User: The target is a RidA family protein from Pseudomonadota.

Target sequence: MFEAVKTGLIPSKGPISGVVRKGPLVITAQIPKDPVTGEIVQGDIAVQTRRTLDNLRIAMEGCGGTLADVMMLQVYLVDGADAAAMNAVWREVFTAPFPCRATVVVKELLAPGMRIEMVATAHLGAA

Starting minibinder sequence: QLEEYPGYYVYRLRVKNKETGDIAYMNIASSSKEAAKQYFEQYLKMAEKGKTKSDVLSYEEKFVK

Co-folded model of the target and the binder:
């Protein structure tokens, strides 16, 4: 059975876990949710990407890991023109070796004003 | 967390959580003055329609140097 990990992030009210772990495997979906108010941070893609990656960092730290343990990111955007500014933030947050990434543009995301969502797969270090 | 956006126009909102009554601050920001205003106005429309977790109590607009 996997563990639903408690972190410093505000949990969803829906029937989903924020972060799950089984052994060294961590899977999480992250959105640009303010960790204090629970609201989706409004703003341009750079603002939302930074918030979402900070939330991912918090999730990984809650599991005893770091962003360096993230191997794959599936990224959903609502506007393909946002990709360049998203990548600029990405370069500030990650260093080589970069995680794998697939980025797609979708018709909409389910929270009003939300421009980005990420699904991350991570493997905690062998210590 | 506070003013992390040098070169950005920021609306700093004081908000009250509808369920808990807690007071908190949130930012709405863009490097474009027009876009920041549009995002802020869109957020206010969402709040008017009851689609936000919090009510907006007050706000200030500033440019972060």
């Amino acid at each position: 059975m996997f563990e639903a990990v408690k972190t410093g992030l505000i949990p969803s009210k829906g029937p989903i876990s924020g972060v799950v772990r089984k052994g060294p495997l961590v899977i999480t979906a992250q959105i640009p949710k303010d960790p204090v108010t629970g609201e989706i941070v409004q703003g341009d893609i750079a603002v939302q990407t930074r918030r979402t990656l900070d939330n991912l960092r918090i999730a990984m730290e809650g599991c005893g890991g770091t962003l360096a343990d993230v191997m794959m990111l599936q990224v959903y955007l609502v506007d393909g023109a946002d990709a360049a500014a998203m990548n600029a933030v990405w370069r500030e947050v990650f260093t080589a070796p970069f995680p794998c990434r697939a980025t797609v543009v979708v018709k909409e995301l389910l929270a009003p004003g939300m421009r980005i969502e990420m699904v991350a797969t991570a493997h905690l270090g062998a210590a | 967390q506070l003013e992390e956006y040098p070169g950005y126009y920021v609306y700093r909102l004081r908000v009250k959580n509808k369920e808990t009554g807690d007071i908190a601050y949130m930012n709405i920001a863009s490097s474009s003055k027009e876009a920041a205003k549009q995002y802020f106005e869109q957020y206010l429309k969402m709040a008017e329609k009851g689609k936000t977790k919090s009510d907006v109590l007050s706000y200030e607009e500033k440019f972060v140097k």

Reply: All structures and binding effects discussed here are computed predictions, not measurements.

User: What happens when the binder takes N27Y, K37R and S54N together?

Reply: Predicted binding is greatly improved, and this candidate becomes the parent sequence. In the binder's third strand, Ser54 hydrogen-bonds to target Glu39 through both backbone and side chain. Asn54 keeps those bonds and adds a hydrogen bond to the backbone of target Thr37, while binder Lys53 stops packing against Glu39. Binder position 27 still only grazes target Val41 and Gln42, and binder position 37 still has no lasting contact. The added bond plausibly helps, but the edits' contributions cannot be separated here.

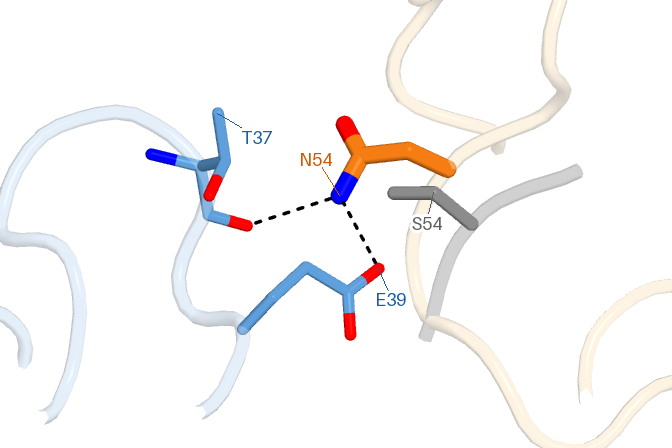
S54N beside target Thr37 and Glu39, with the old side chain gray, the new one orange and target residues blue. The close-ups each come from a single predicted structure, whose polar contacts are dashed; the description keeps to bonds found in a majority of the models.

User: What does M26K do?

Reply: It is predicted to impair binding severely, so the parent sequence stays. Binder Met26, in the second strand, rests against target Glu39, whereas the lysine candidate cannot be placed reliably on the target. Lysine might seem a natural partner for glutamate, but this spot may need methionine's nonpolar packing instead.

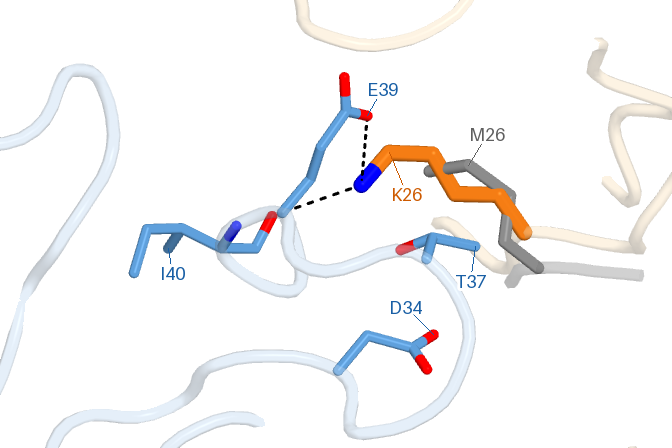
M26K with target Asp34, Thr37, Glu39 and Ile40.

User: And T52E?

Reply: Predicted binding is sharply reduced, and the edit is dropped. Thr52, in a binder loop, lightly brushes target Glu39. With glutamate there, no dependable complex emerges, so repulsion between the neighboring acids is only a possible explanation.

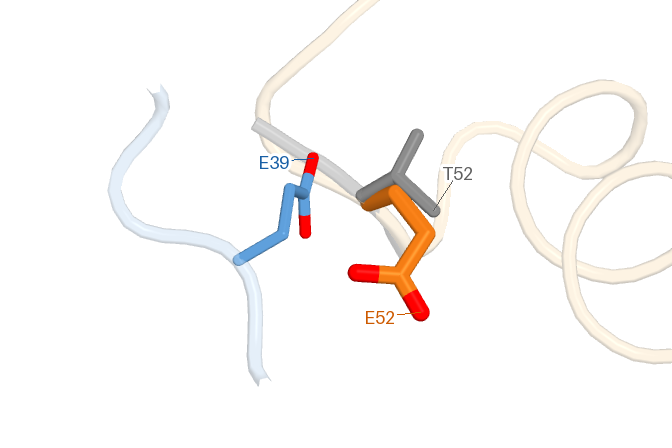
T52E overlaid on the parent sequence's pose, beside target Glu39.

User: How do E19N, A29D and Y39V fare together?

Reply: They are predicted to impair binding greatly and are discarded. In the parent sequence, Glu19 grazes target Lys13, Ala29 forms a backbone-to-backbone hydrogen bond with target Asp44, and helix residue Tyr39 lies against target Gly43 and Asp44. The candidate's placement is uncertain. An acid near Asp44 or the loss of the aromatic ring could each be costly.

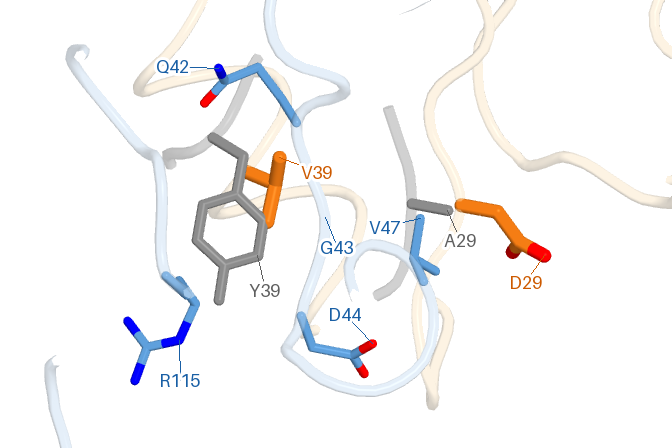
A29D and Y39V with target Gln42, Gly43, Asp44, Val47 and Arg115.

User: What about Q42N in the binder's helix?

Reply: This edit is predicted to improve binding and joins the parent sequence. Neither glutamine nor the shorter asparagine touches the target consistently, so the contacts do not explain the gain.

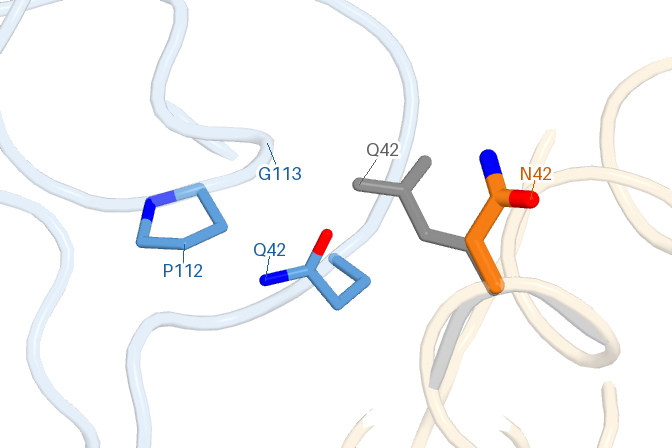
Binder Q42N with target Gln42, Pro112 and Gly113.

User: What comes of Q1G?

Reply: Predicted binding is improved, and Gly1 is carried forward. The binder's first residue has no stable target contact before or after, leaving the reason unclear.

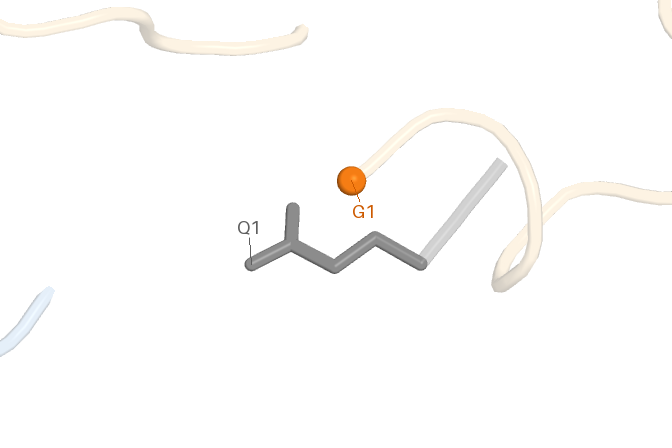
Q1G, with no target residue near enough to draw.

User: How does N54Q compare with that parent sequence?

Reply: It brings a large reduction in predicted binding, so Asn54 stays. Binder Gln54 still bonds to the backbone of target Thr37 and keeps its packing and backbone bond with target Glu39, but its side-chain hydrogen bond to Glu39 disappears. Binder Lys53 regains packing against Glu39. The longer amide seems unable to satisfy both partners as asparagine does.

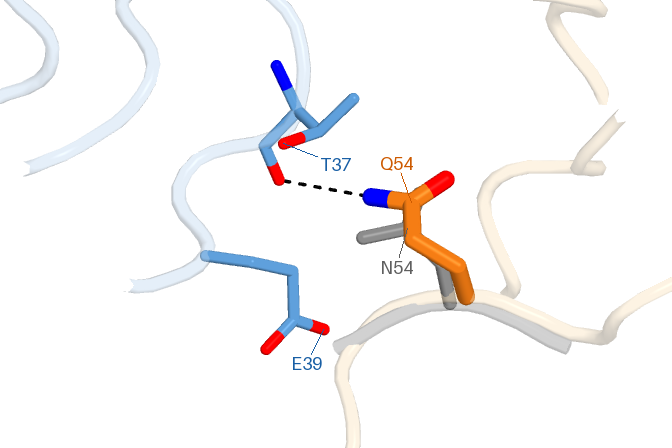
N54Q with target Thr37 and Glu39.

User: Suppose the edits are S30T, S31Y and N54T?

Reply: Predicted binding is greatly reduced, and none is kept. In the parent sequence, Ser30 skims target Asp44, the backbone of Ser31 bonds to it, and Asn54 bridges target Thr37 and Glu39. The candidate has no trustworthy bound arrangement. Short, branched threonine may fail to form that bridge, though the edits near Asp44 could also matter.

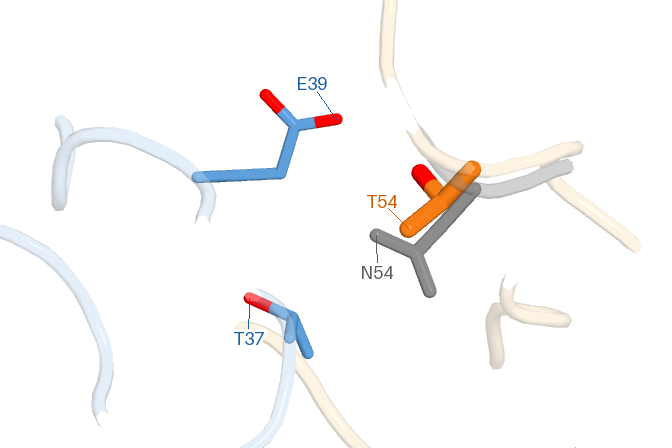
N54T with target Thr37 and Glu39.

User: What about A29L, S31Y and K53L?

Reply: This combination is predicted to impair binding strongly and is set aside. Binder Leu29 and Tyr31 preserve the backbone bonds to target Asp44, and Leu29 adds a backbone bond with target Gln42 and packing against target Val47. Binder Leu53 removes a positive charge near target Lys33 and gains packing against target Glu39. These contacts look favorable and do not account for the loss.

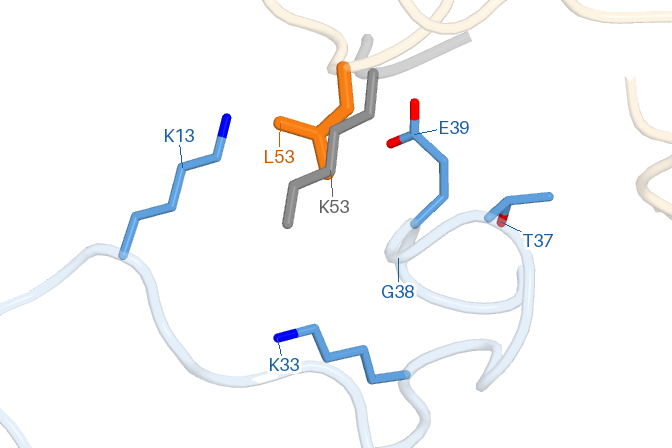
K53L with target Lys13, Lys33, Thr37, Gly38 and Glu39.

User: What is the effect of E4D?

Reply: Predicted binding is essentially unchanged, and the parent sequence keeps Glu4. Neither acid in this binder loop engages the target steadily. Binder Tyr43 loses its packing against target Gln42, apparently at little cost.

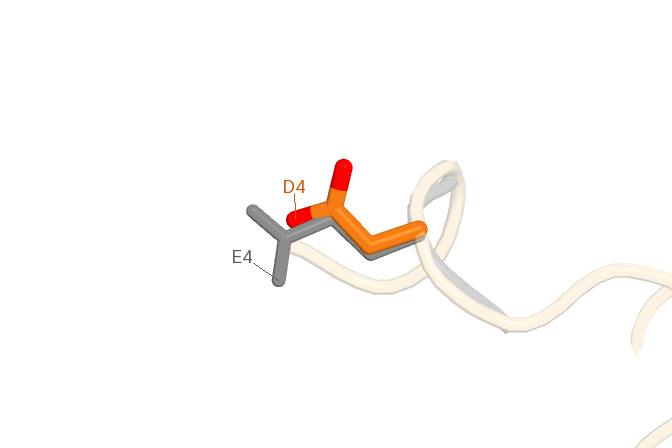
E4D, with no target residue close enough to show.

User: And Y25T, M26L and N54S together?

Reply: They are predicted to impair binding heavily, so the parent sequence stands. Binder Thr25 loses tyrosine's faint contact with target Thr37, while Leu26 lies against target Glu39 as methionine does. Binder Ser54 keeps the hydrogen bonds to Glu39 but gives up packing there and the bond to Thr37's backbone, while binder Lys53 picks up packing against Glu39. This fits a preference for Asn54 without isolating it.

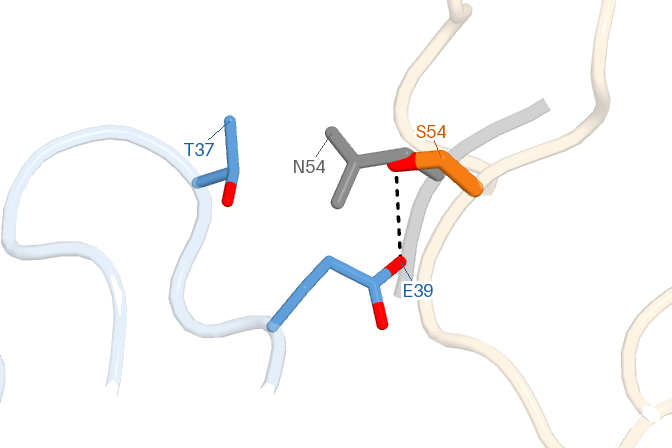
N54S with target Thr37 and Glu39.

User: How does Y43N fare?

Reply: Predicted binding is reduced, and tyrosine is retained. From the binder's helix, Tyr43 hydrogen-bonds to target Glu39 and presses against both Glu39 and target Gln42. Asn43 merely grazes Gln42. It probably lacks the reach and broad surface that the hydroxyl-bearing ring provides.

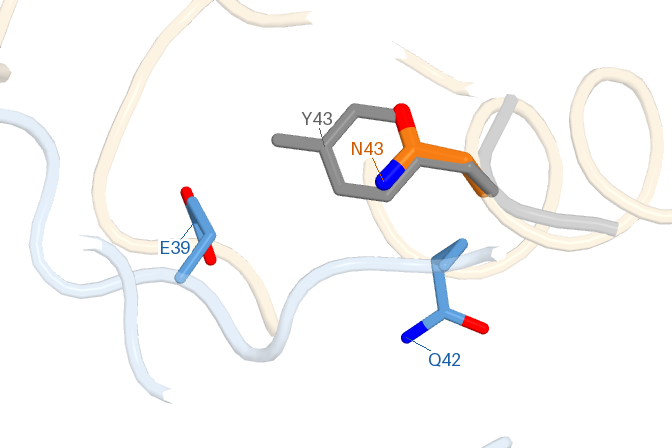
Y43N with target Glu39 and Gln42.

User: What happens with V15I, N17M and E19L?

Reply: A steep reduction in predicted binding rules this candidate out. Binder position 15 still brushes target Thr37, and position 17 shifts its light contact from Thr37 to target Val36. Uncharged Leu19 loses the salt bridge that Glu19 makes to target Lys13 in this parent sequence. Binder Tyr43 also loses packing against target Gln42, and Asn54 its bond to Thr37. The missing polar interactions may contribute, but no single edit can be blamed.

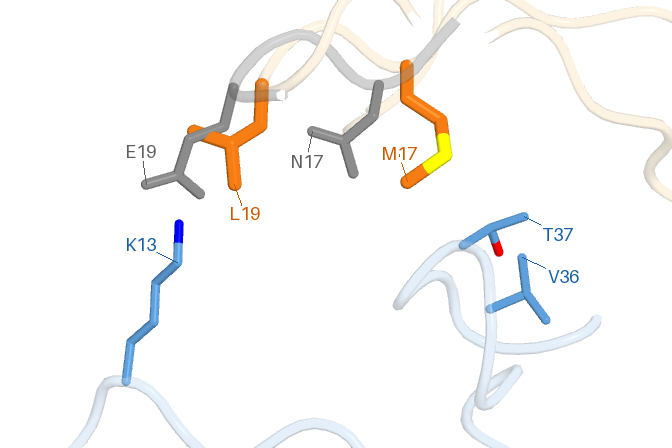
N17M and E19L with target Lys13, Val36 and Thr37.

User: How about N42R, K53Y and N54S?

Reply: Together they are predicted to impair binding severely and are not adopted. In the parent sequence, Asn42 has no regular target contact, Lys53 meets target Gly38 and Glu39, and Asn54 links target Thr37 and Glu39. The candidate has no reliable docked structure. Losing Asn54 is a plausible cause, though the other edits may share in it.

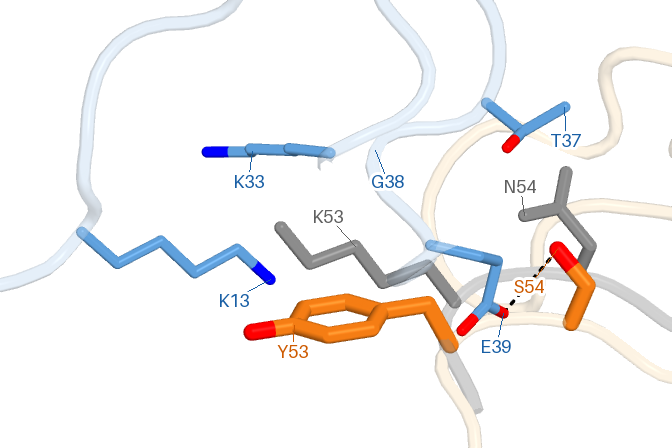
K53Y and N54S with target Lys13, Lys33, Thr37, Gly38 and Glu39.

User: What do Y39N, T52N and N54K give?

Reply: Predicted binding is much reduced, and the edits are dropped. They replace the binder's ring against target Gly43 and Asp44, its threonine beside target Glu39, and its asparagine bonded to target Thr37 and Glu39. Any of these could matter, and the complex is too uncertain to show new contacts.

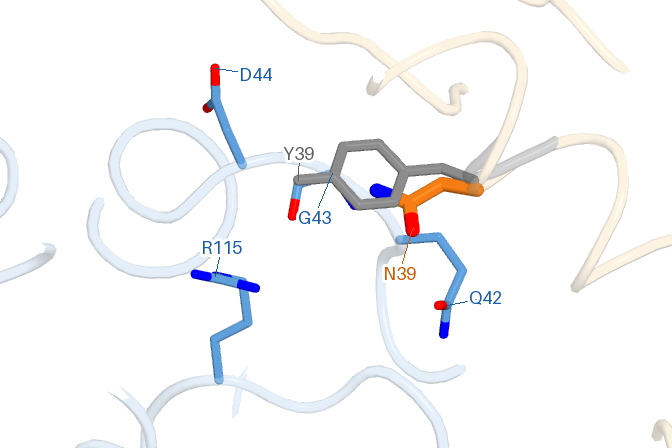
Y39N overlaid on the parent sequence's pose, with target Gln42, Gly43, Asp44 and Arg115.

User: And K53Y alone?

Reply: Predicted binding stays about the same, so Lys53 remains. Binder Tyr53 keeps the packing against target Gly38 and the backbone bond to target Glu39, adds packing against Glu39 and target Lys13, and removes the like charge near target Lys33. The shared contacts may matter more than the added ones. This also suggests that K53Y by itself does not explain the loss seen with N42R and N54S.

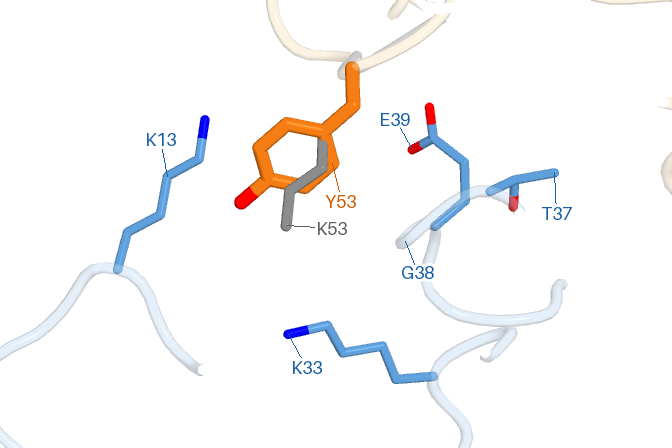
K53Y with target Lys13, Lys33, Thr37, Gly38 and Glu39.

User: What does I28L do?

Reply: It is predicted to impair binding greatly, and Ile28 is kept. Both side chains sit against target Gln42 from the binder's second strand, while other packing against Gln42 passes from binder Tyr43 to binder Tyr39. Tyr43 loses that same contact harmlessly with E4D, so the contacts explain little. Isoleucine's beta-branched shape may suit the strand better.

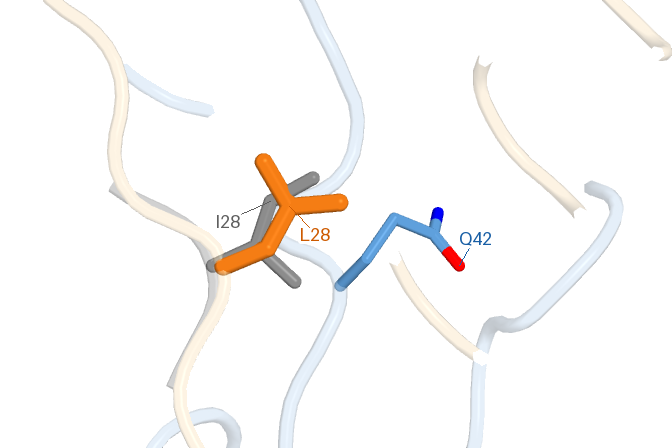
I28L with target Gln42.

User: What about T52I?

Reply: Predicted binding is strongly reduced, so Thr52 stays. Binder Ile52 turns a glancing contact with target Glu39 into packing, and Lys53 packs there too. However, binder Met26 and Tyr43 lose their packing against Glu39, and Tyr43 its hydrogen bond. Isoleucine and glutamate are both larger than threonine, so extra bulk here may disturb the residues surrounding Glu39.

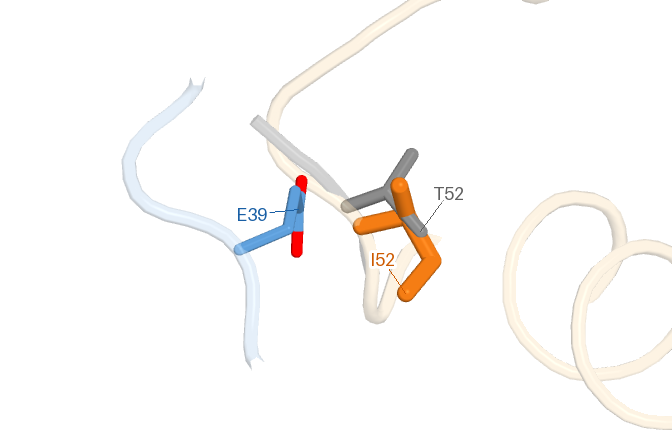
T52I with target Glu39.

User: Which design is best overall?

Reply: The one carrying Q1G, N27Y, K37R, Q42N and S54N. Its predicted binding is greatly improved over the start, and its interface is modelled with confidence.

Final sequence: GLEEYPGYYVYRLRVKNKETGDIAYMYIASSSKEAARQYFENYLKMAEKGKTKNDVLSYEEKFVK

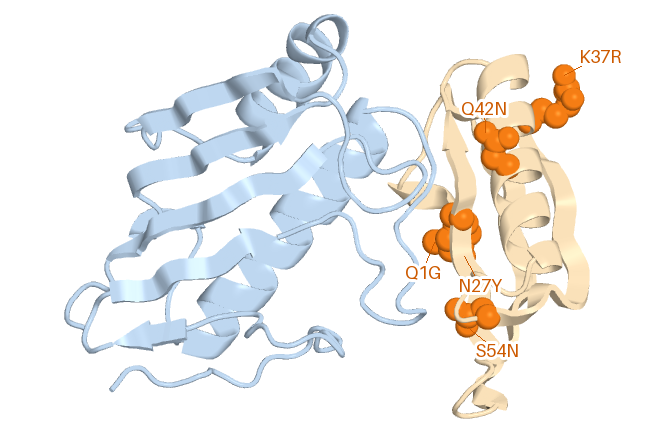
The whole final complex, with the target pale blue, the binder pale orange and side chains that differ from the start as orange spheres.

User: What does this target want from a binder?

Reply: The predictions favor a close fit along the target loop from Thr37 to Asp44, especially around Glu39. There, they prefer binder Asn54, whose short amide links Thr37 and Glu39, nonpolar Met26 for packing, Tyr43 for its ring and hydrogen bond, and compact Thr52. They also favor beta-branched Ile28 against target Gln42.

Other contacts are never isolated by a single edit. Binder Tyr39 covers target Gly43 and Asp44, the backbones of binder Ala29 and Ser31 bond to Asp44, and acidic binder Glu19 pairs with target Lys13. Binder Tyr5 and Tyr8 meet target Val47, and binder Met46 meets target Pro112.

In the binder, position 53 tolerates tyrosine and position 4 aspartate, while Gly1 and Asn42 are favored for reasons the contacts do not reveal. The predictions argue against lysine at 26, leucine at 28, a short side chain at 43, a larger one at 52 and replacing Asn54. Even conservative swaps can cost much predicted binding, and added contacts do not guarantee a gain.